Designing a nanobody against flagellar protein FliT

The target is the flagellar protein FliT from Alphaproteobacteria: MTNETGIGGELQEALGYIQAARHALKQGGEVDLKPLEGKIERFCEALNEVPSEQRESMKKRVIALIDDLDHLAEDLRTQYDELSERLSKMSSHRKVLDAYGNRTPDKK

The starting nanobody, numbered sequentially along its chain: QVQLQESGGGLVQSGGSLRLSCAASRNISSFYTIGWYRQAPGNQRELVASILLKGLTNYVDSVKGRFTISRDIAENTVYLQMNSLNPEDTAVYYCKGKLILPRGIAAYWGKGTQVTVSS

Every structure and every change in binding described here is a computational prediction, unconfirmed by measurement.

1. What does L52I do in the binder's CDR2? It ranks better than the starting design and becomes the baseline. Leucine lies against the target's V62, I63 and I66, while isoleucine keeps only I66. Elsewhere, binder I100 takes over target I40 from L53, L53 also leaves target C44, and Y32 loses a hydrogen bond to target D70. These shifts don't readily explain the gain.

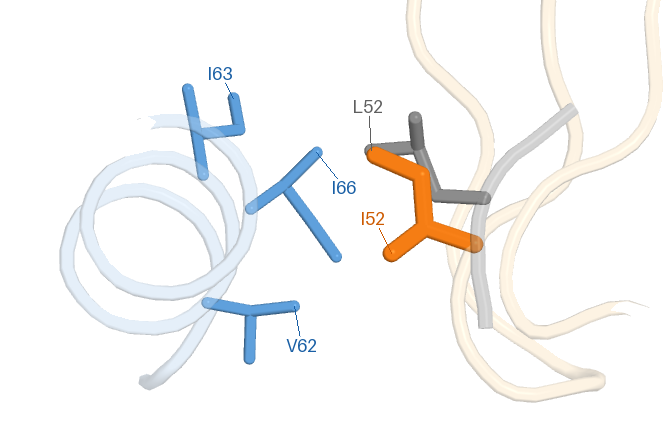
L52I beside target V62, I63 and I66, with the old side chain in gray, the new one in orange and target residues in blue. Only one of the repeated predictions is pictured each time, with dashes for its possible hydrogen bonds; only those that persist from model to model count as bonds in the text.

2. How does G55V fare in the same loop? It comes out ahead in the prediction and joins the baseline. Glycine makes no lasting contact, whereas valine rests against the target's L47, N48 and R55, and binder L53 regains target C44. The small, branched side chain probably covers helix surface that glycine leaves bare.

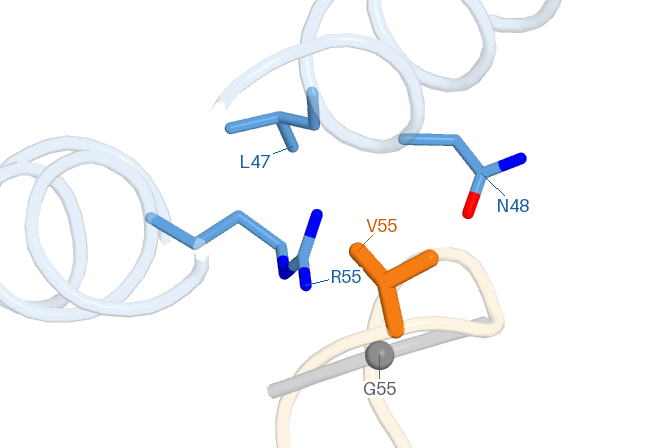
G55V with target L47, N48 and R55.

3. What about N58Q, further along CDR2? The calculation sees little difference, so the baseline stands. Asparagine only grazes the target's K59 and I63, and the longer glutamine settles against I63. That added contact from a neutral, polar side chain seems to count for little.

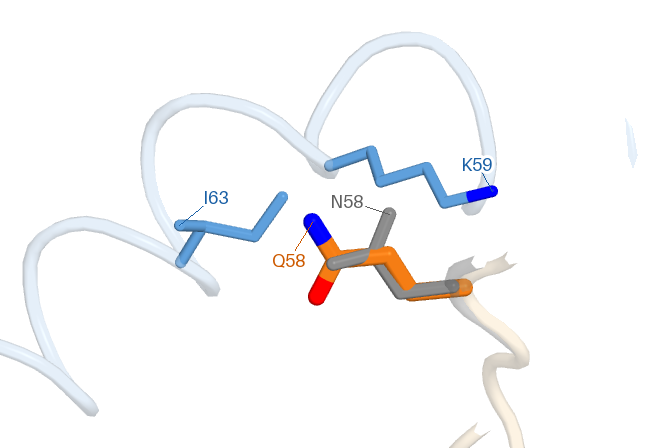
N58Q with target K59 and I63.

4. What happens with I105T in CDR3? The mutant underperforms in silico and is dropped. Isoleucine meets the target's L69, L72 and A73, while threonine lets go of L72. Binder Y32 recovers its hydrogen bond to target D70 and I100 reaches L69, but neither makes up the difference. This nonpolar patch probably suits the larger, greasier side chain.

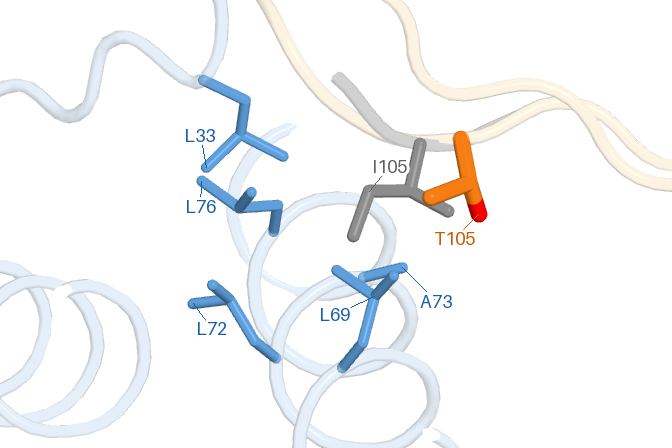
I105T with target L33, L69, L72, A73 and L76.

5. How does I52R compare? It is less likely to bind, by the model, so isoleucine stays. Arginine still touches target I66, and binder L56 picks up I63. However, the binder's V55 loses target N48, L56 loses R55, and T57 loses its backbone hydrogen bond to K59. A long, charged side chain on this hydrophobic surface may unsettle the rest of CDR2.

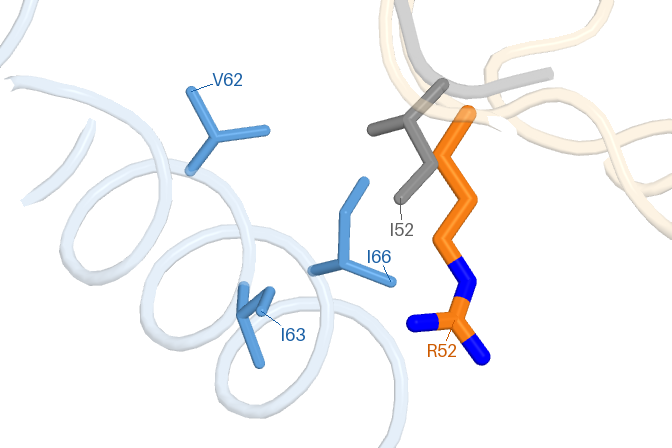
I52R with target V62, I63 and I66.

6. What do I52F, L101G and G104N do together? They rank about level with the baseline and are not kept. Phenylalanine trades target I66 for V62 and I63. Binder positions 101 and 104 only brush the target, before and after. Binder I100 loses target L33, P102 loses its backbone hydrogen bond to that same residue, and I105 loses L69. Gains and losses may cancel, but the three mutations can't be judged separately.

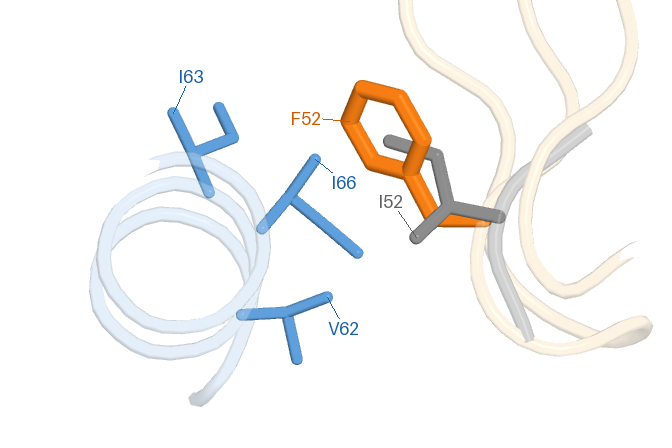
I52F with target V62, I63 and I66.

7. What is the effect of I100G in CDR3? The calculation strongly disfavors it, and the baseline is unchanged. Isoleucine nestles among the target's L33, L36, E37 and I40, and glycine holds none of them. Binder K54 also leaves target C44, and P102 loses its backbone bond to L33. I100 looks like a hydrophobic anchor that helps seat both loops.

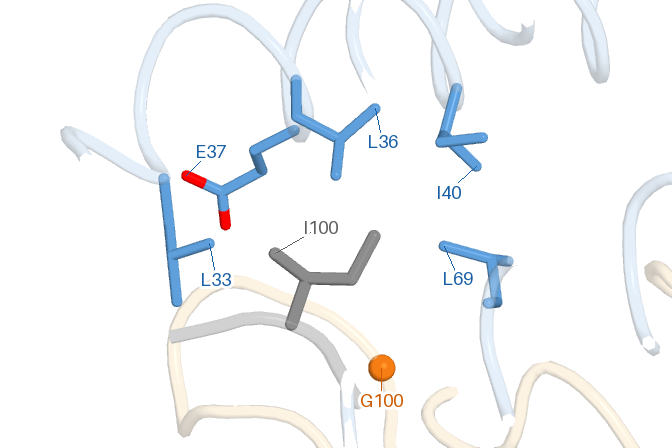
I100G with target L33, L36, E37, I40 and L69.

8. And P102A, two residues along? The prediction hardly moves, so proline remains. Alanine preserves the backbone hydrogen bond to target L33 and adds a contact with K34. Since that bond runs between main chains, it apparently doesn't need the proline ring.

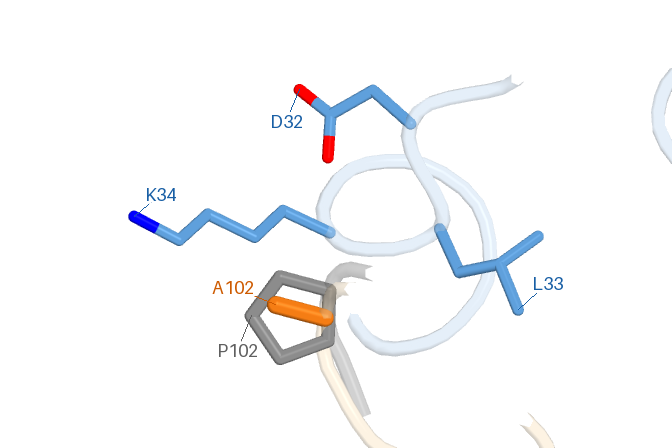
P102A with target D32, L33 and K34.

9. How does Y32N play out in CDR1? It ranks worse and is set aside. The tyrosine ring lies across the target's I66 and L69, whereas asparagine leaves both and only skims I40. A short amide is probably too small and too polar to cover these two hydrophobic side chains.

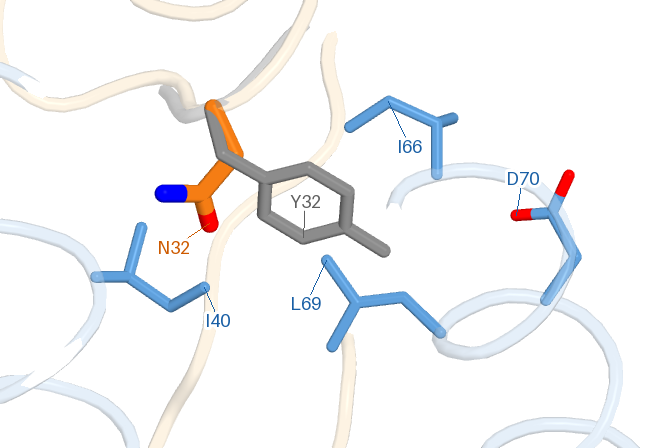
Y32N with target I40, I66, L69 and D70.

10. What comes of K54R in CDR2? It is a draw in silico, and lysine stays. Both side chains form a salt bridge with the target's E41 and lean on C44. Either long, positive residue appears able to do this job.

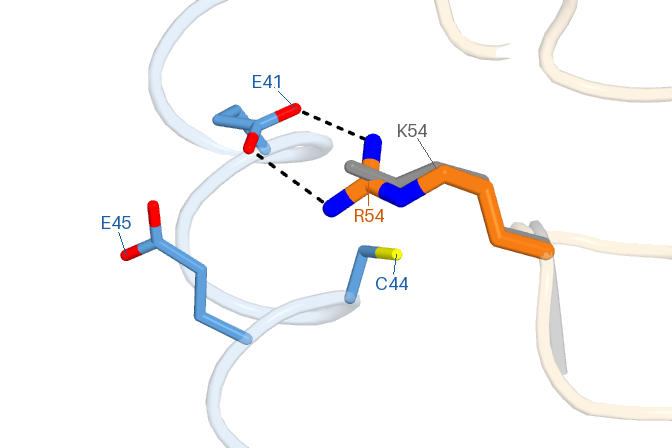
K54R with target E41, C44 and E45.

11. Where does L99M leave the design? It ranks about the same and is not carried forward. Neither leucine nor methionine at this CDR3 position keeps any steady contact with the target, which fits the lack of effect.

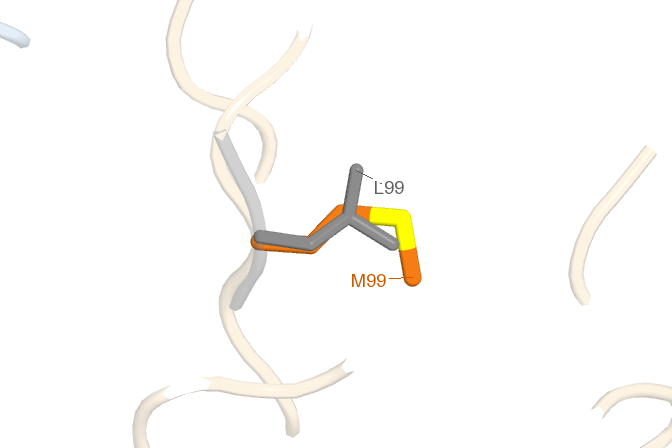
L99M, with no target residue near enough to be drawn.

12. What does Y32F do? The model finds it about as likely to bind as the baseline, which keeps its tyrosine. Phenylalanine covers target I66 and L69 just as tyrosine does. Taken with Y32N, this suggests that the ring matters and the hydroxyl is dispensable.

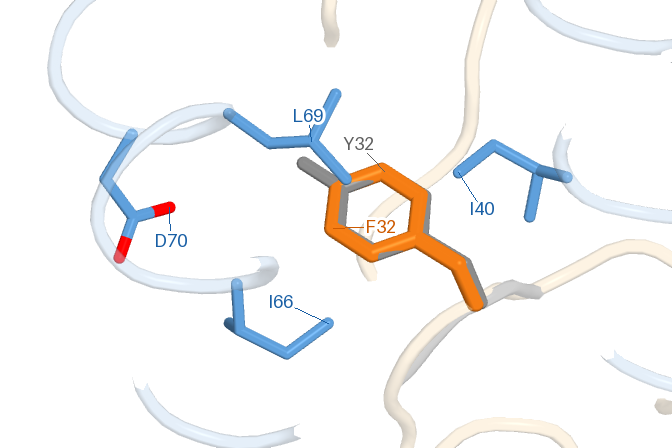
Y32F with target I40, I66, L69 and D70.

13. How do N58D, L99A and G104N fare as a set? The mutant outperforms the baseline in silico, and all three mutations are carried forward. Where asparagine only grazes target K59, aspartate sits against it and forms a salt bridge. Binder position 99 still has no steady contact, 104 still just brushes target L33 and L76, and I100 loses L33. The new charge pair is a plausible cause, especially as neutral glutamine at 58 makes no difference, but no mutant tests N58D alone.

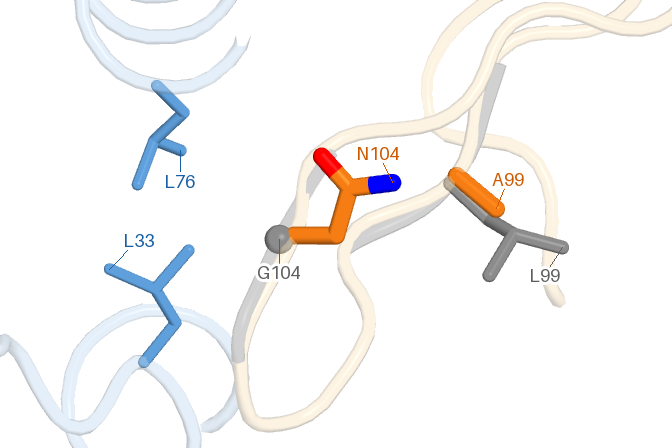
G104N and L99A, with target L33 and L76.

14. What about T57S in CDR2? It finishes even with the baseline in the prediction, so threonine is retained. Both residues make the backbone hydrogen bond to target K59, and threonine's extra methyl group seems to add little.

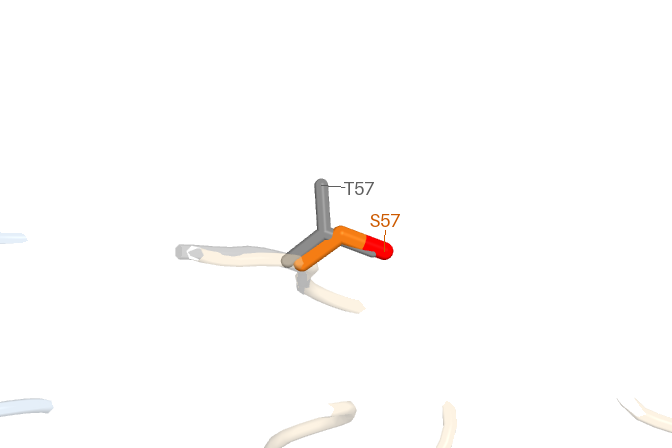
T57S, with no target residue close enough to appear.

15. What happens with Y32R? It comes out far behind in the prediction and is discarded. Arginine keeps target I66 and L69 and adds a salt bridge to D70, but the binder shifts on the target. Binder I100 loses target L36 and E37, and P102 loses its backbone bond to L33. New contacts form, from binder L53 to target I66, L101 to E37 and P102 to L69. The extra salt bridge seems a poor trade for the disturbed CDR3 anchor.

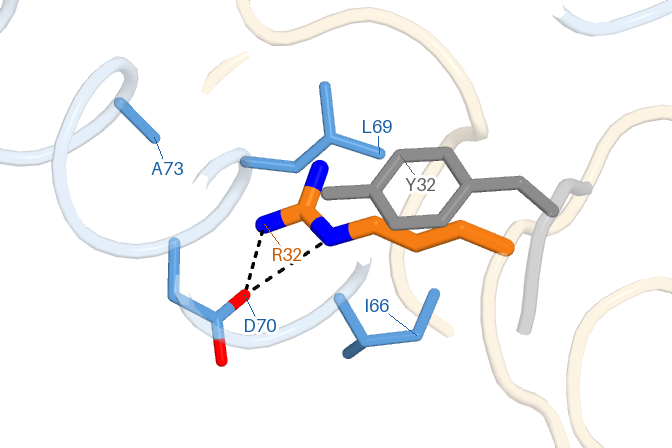
Y32R with target I66, L69, D70 and A73.

16. What do Y32N, I100T and L101H do in combination? The mutant ranks far worse, leaving the baseline in place. Asparagine loses target L69 and scarcely reaches I66. Threonine abandons target L36, E37 and I40 for L69 and a hydrogen bond to D70, while histidine gives up leucine's faint touch on L33. Binder I52 also loses target I66, K54 loses C44, and P102 loses its backbone bond. The result fits the single mutants Y32N and I100G, though each mutation's share is unknown.

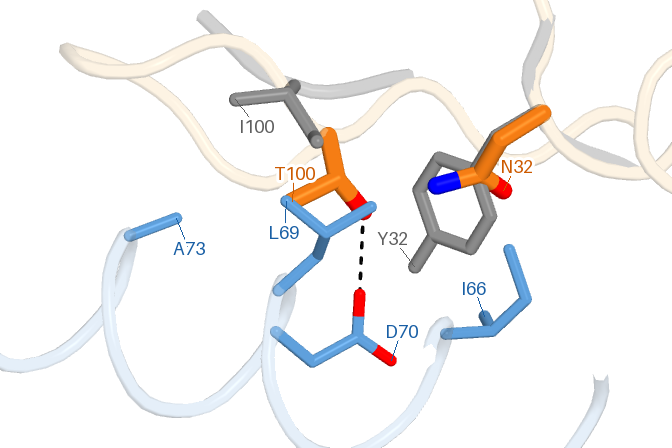
I100T and Y32N with target I66, L69, D70 and A73, the old binder laid onto the new pose.

The best design overall is mutant 13, which carries L52I, G55V, N58D, L99A and G104N. It ranks far better than the start, and its interface is predicted with confidence.

Its sequence is: QVQLQESGGGLVQSGGSLRLSCAASRNISSFYTIGWYRQAPGNQRELVASIILKVLTDYVDSVKGRFTISRDIAENTVYLQMNSLNPEDTAVYYCKGKAILPRNIAAYWGKGTQVTVSS

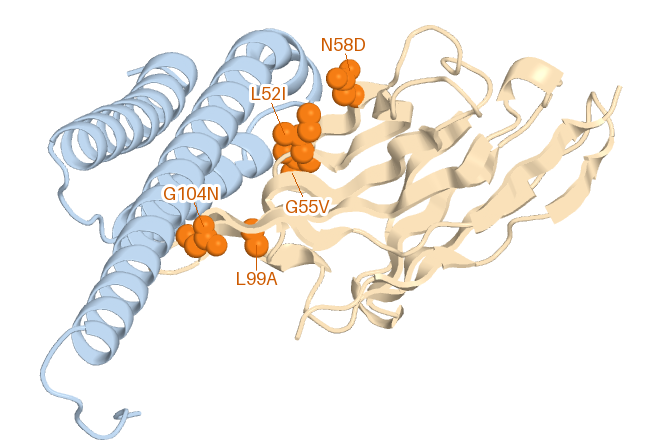
The final complex, with the target in pale blue, the binder in pale orange and side chains that differ from the start as orange spheres.

So what does FliT want from a binder? The predictions favor hydrophobic coverage of its helices. The clearest cases are binder I100 against target L36, E37 and I40, an aromatic ring at binder position 32 across I66 and L69, and I105 against L33, L69, L72 and A73. In CDR2, they favor isoleucine at 52 on target I66 and valine at 55 against L47, N48 and R55. Binder L53 and L56 add further cover in the model, though neither is mutated here.

Complementary charges accompany this core. Lysine or arginine at binder position 54 pairs with target E41, and D58 pairs with K59. Binder K98 and R103, both untested, meet target D70 and E30. Binder positions 57 and 102 hydrogen-bond through the backbone and tolerate the small replacements tried, while 99 makes no steady contact.

The calculations disfavor stripping the side chain from binder position 100, placing small polar residues at 32 or 105, and putting arginine at 32 or 52. On this target, a new salt bridge looks worthwhile only when the hydrophobic contacts stay seated.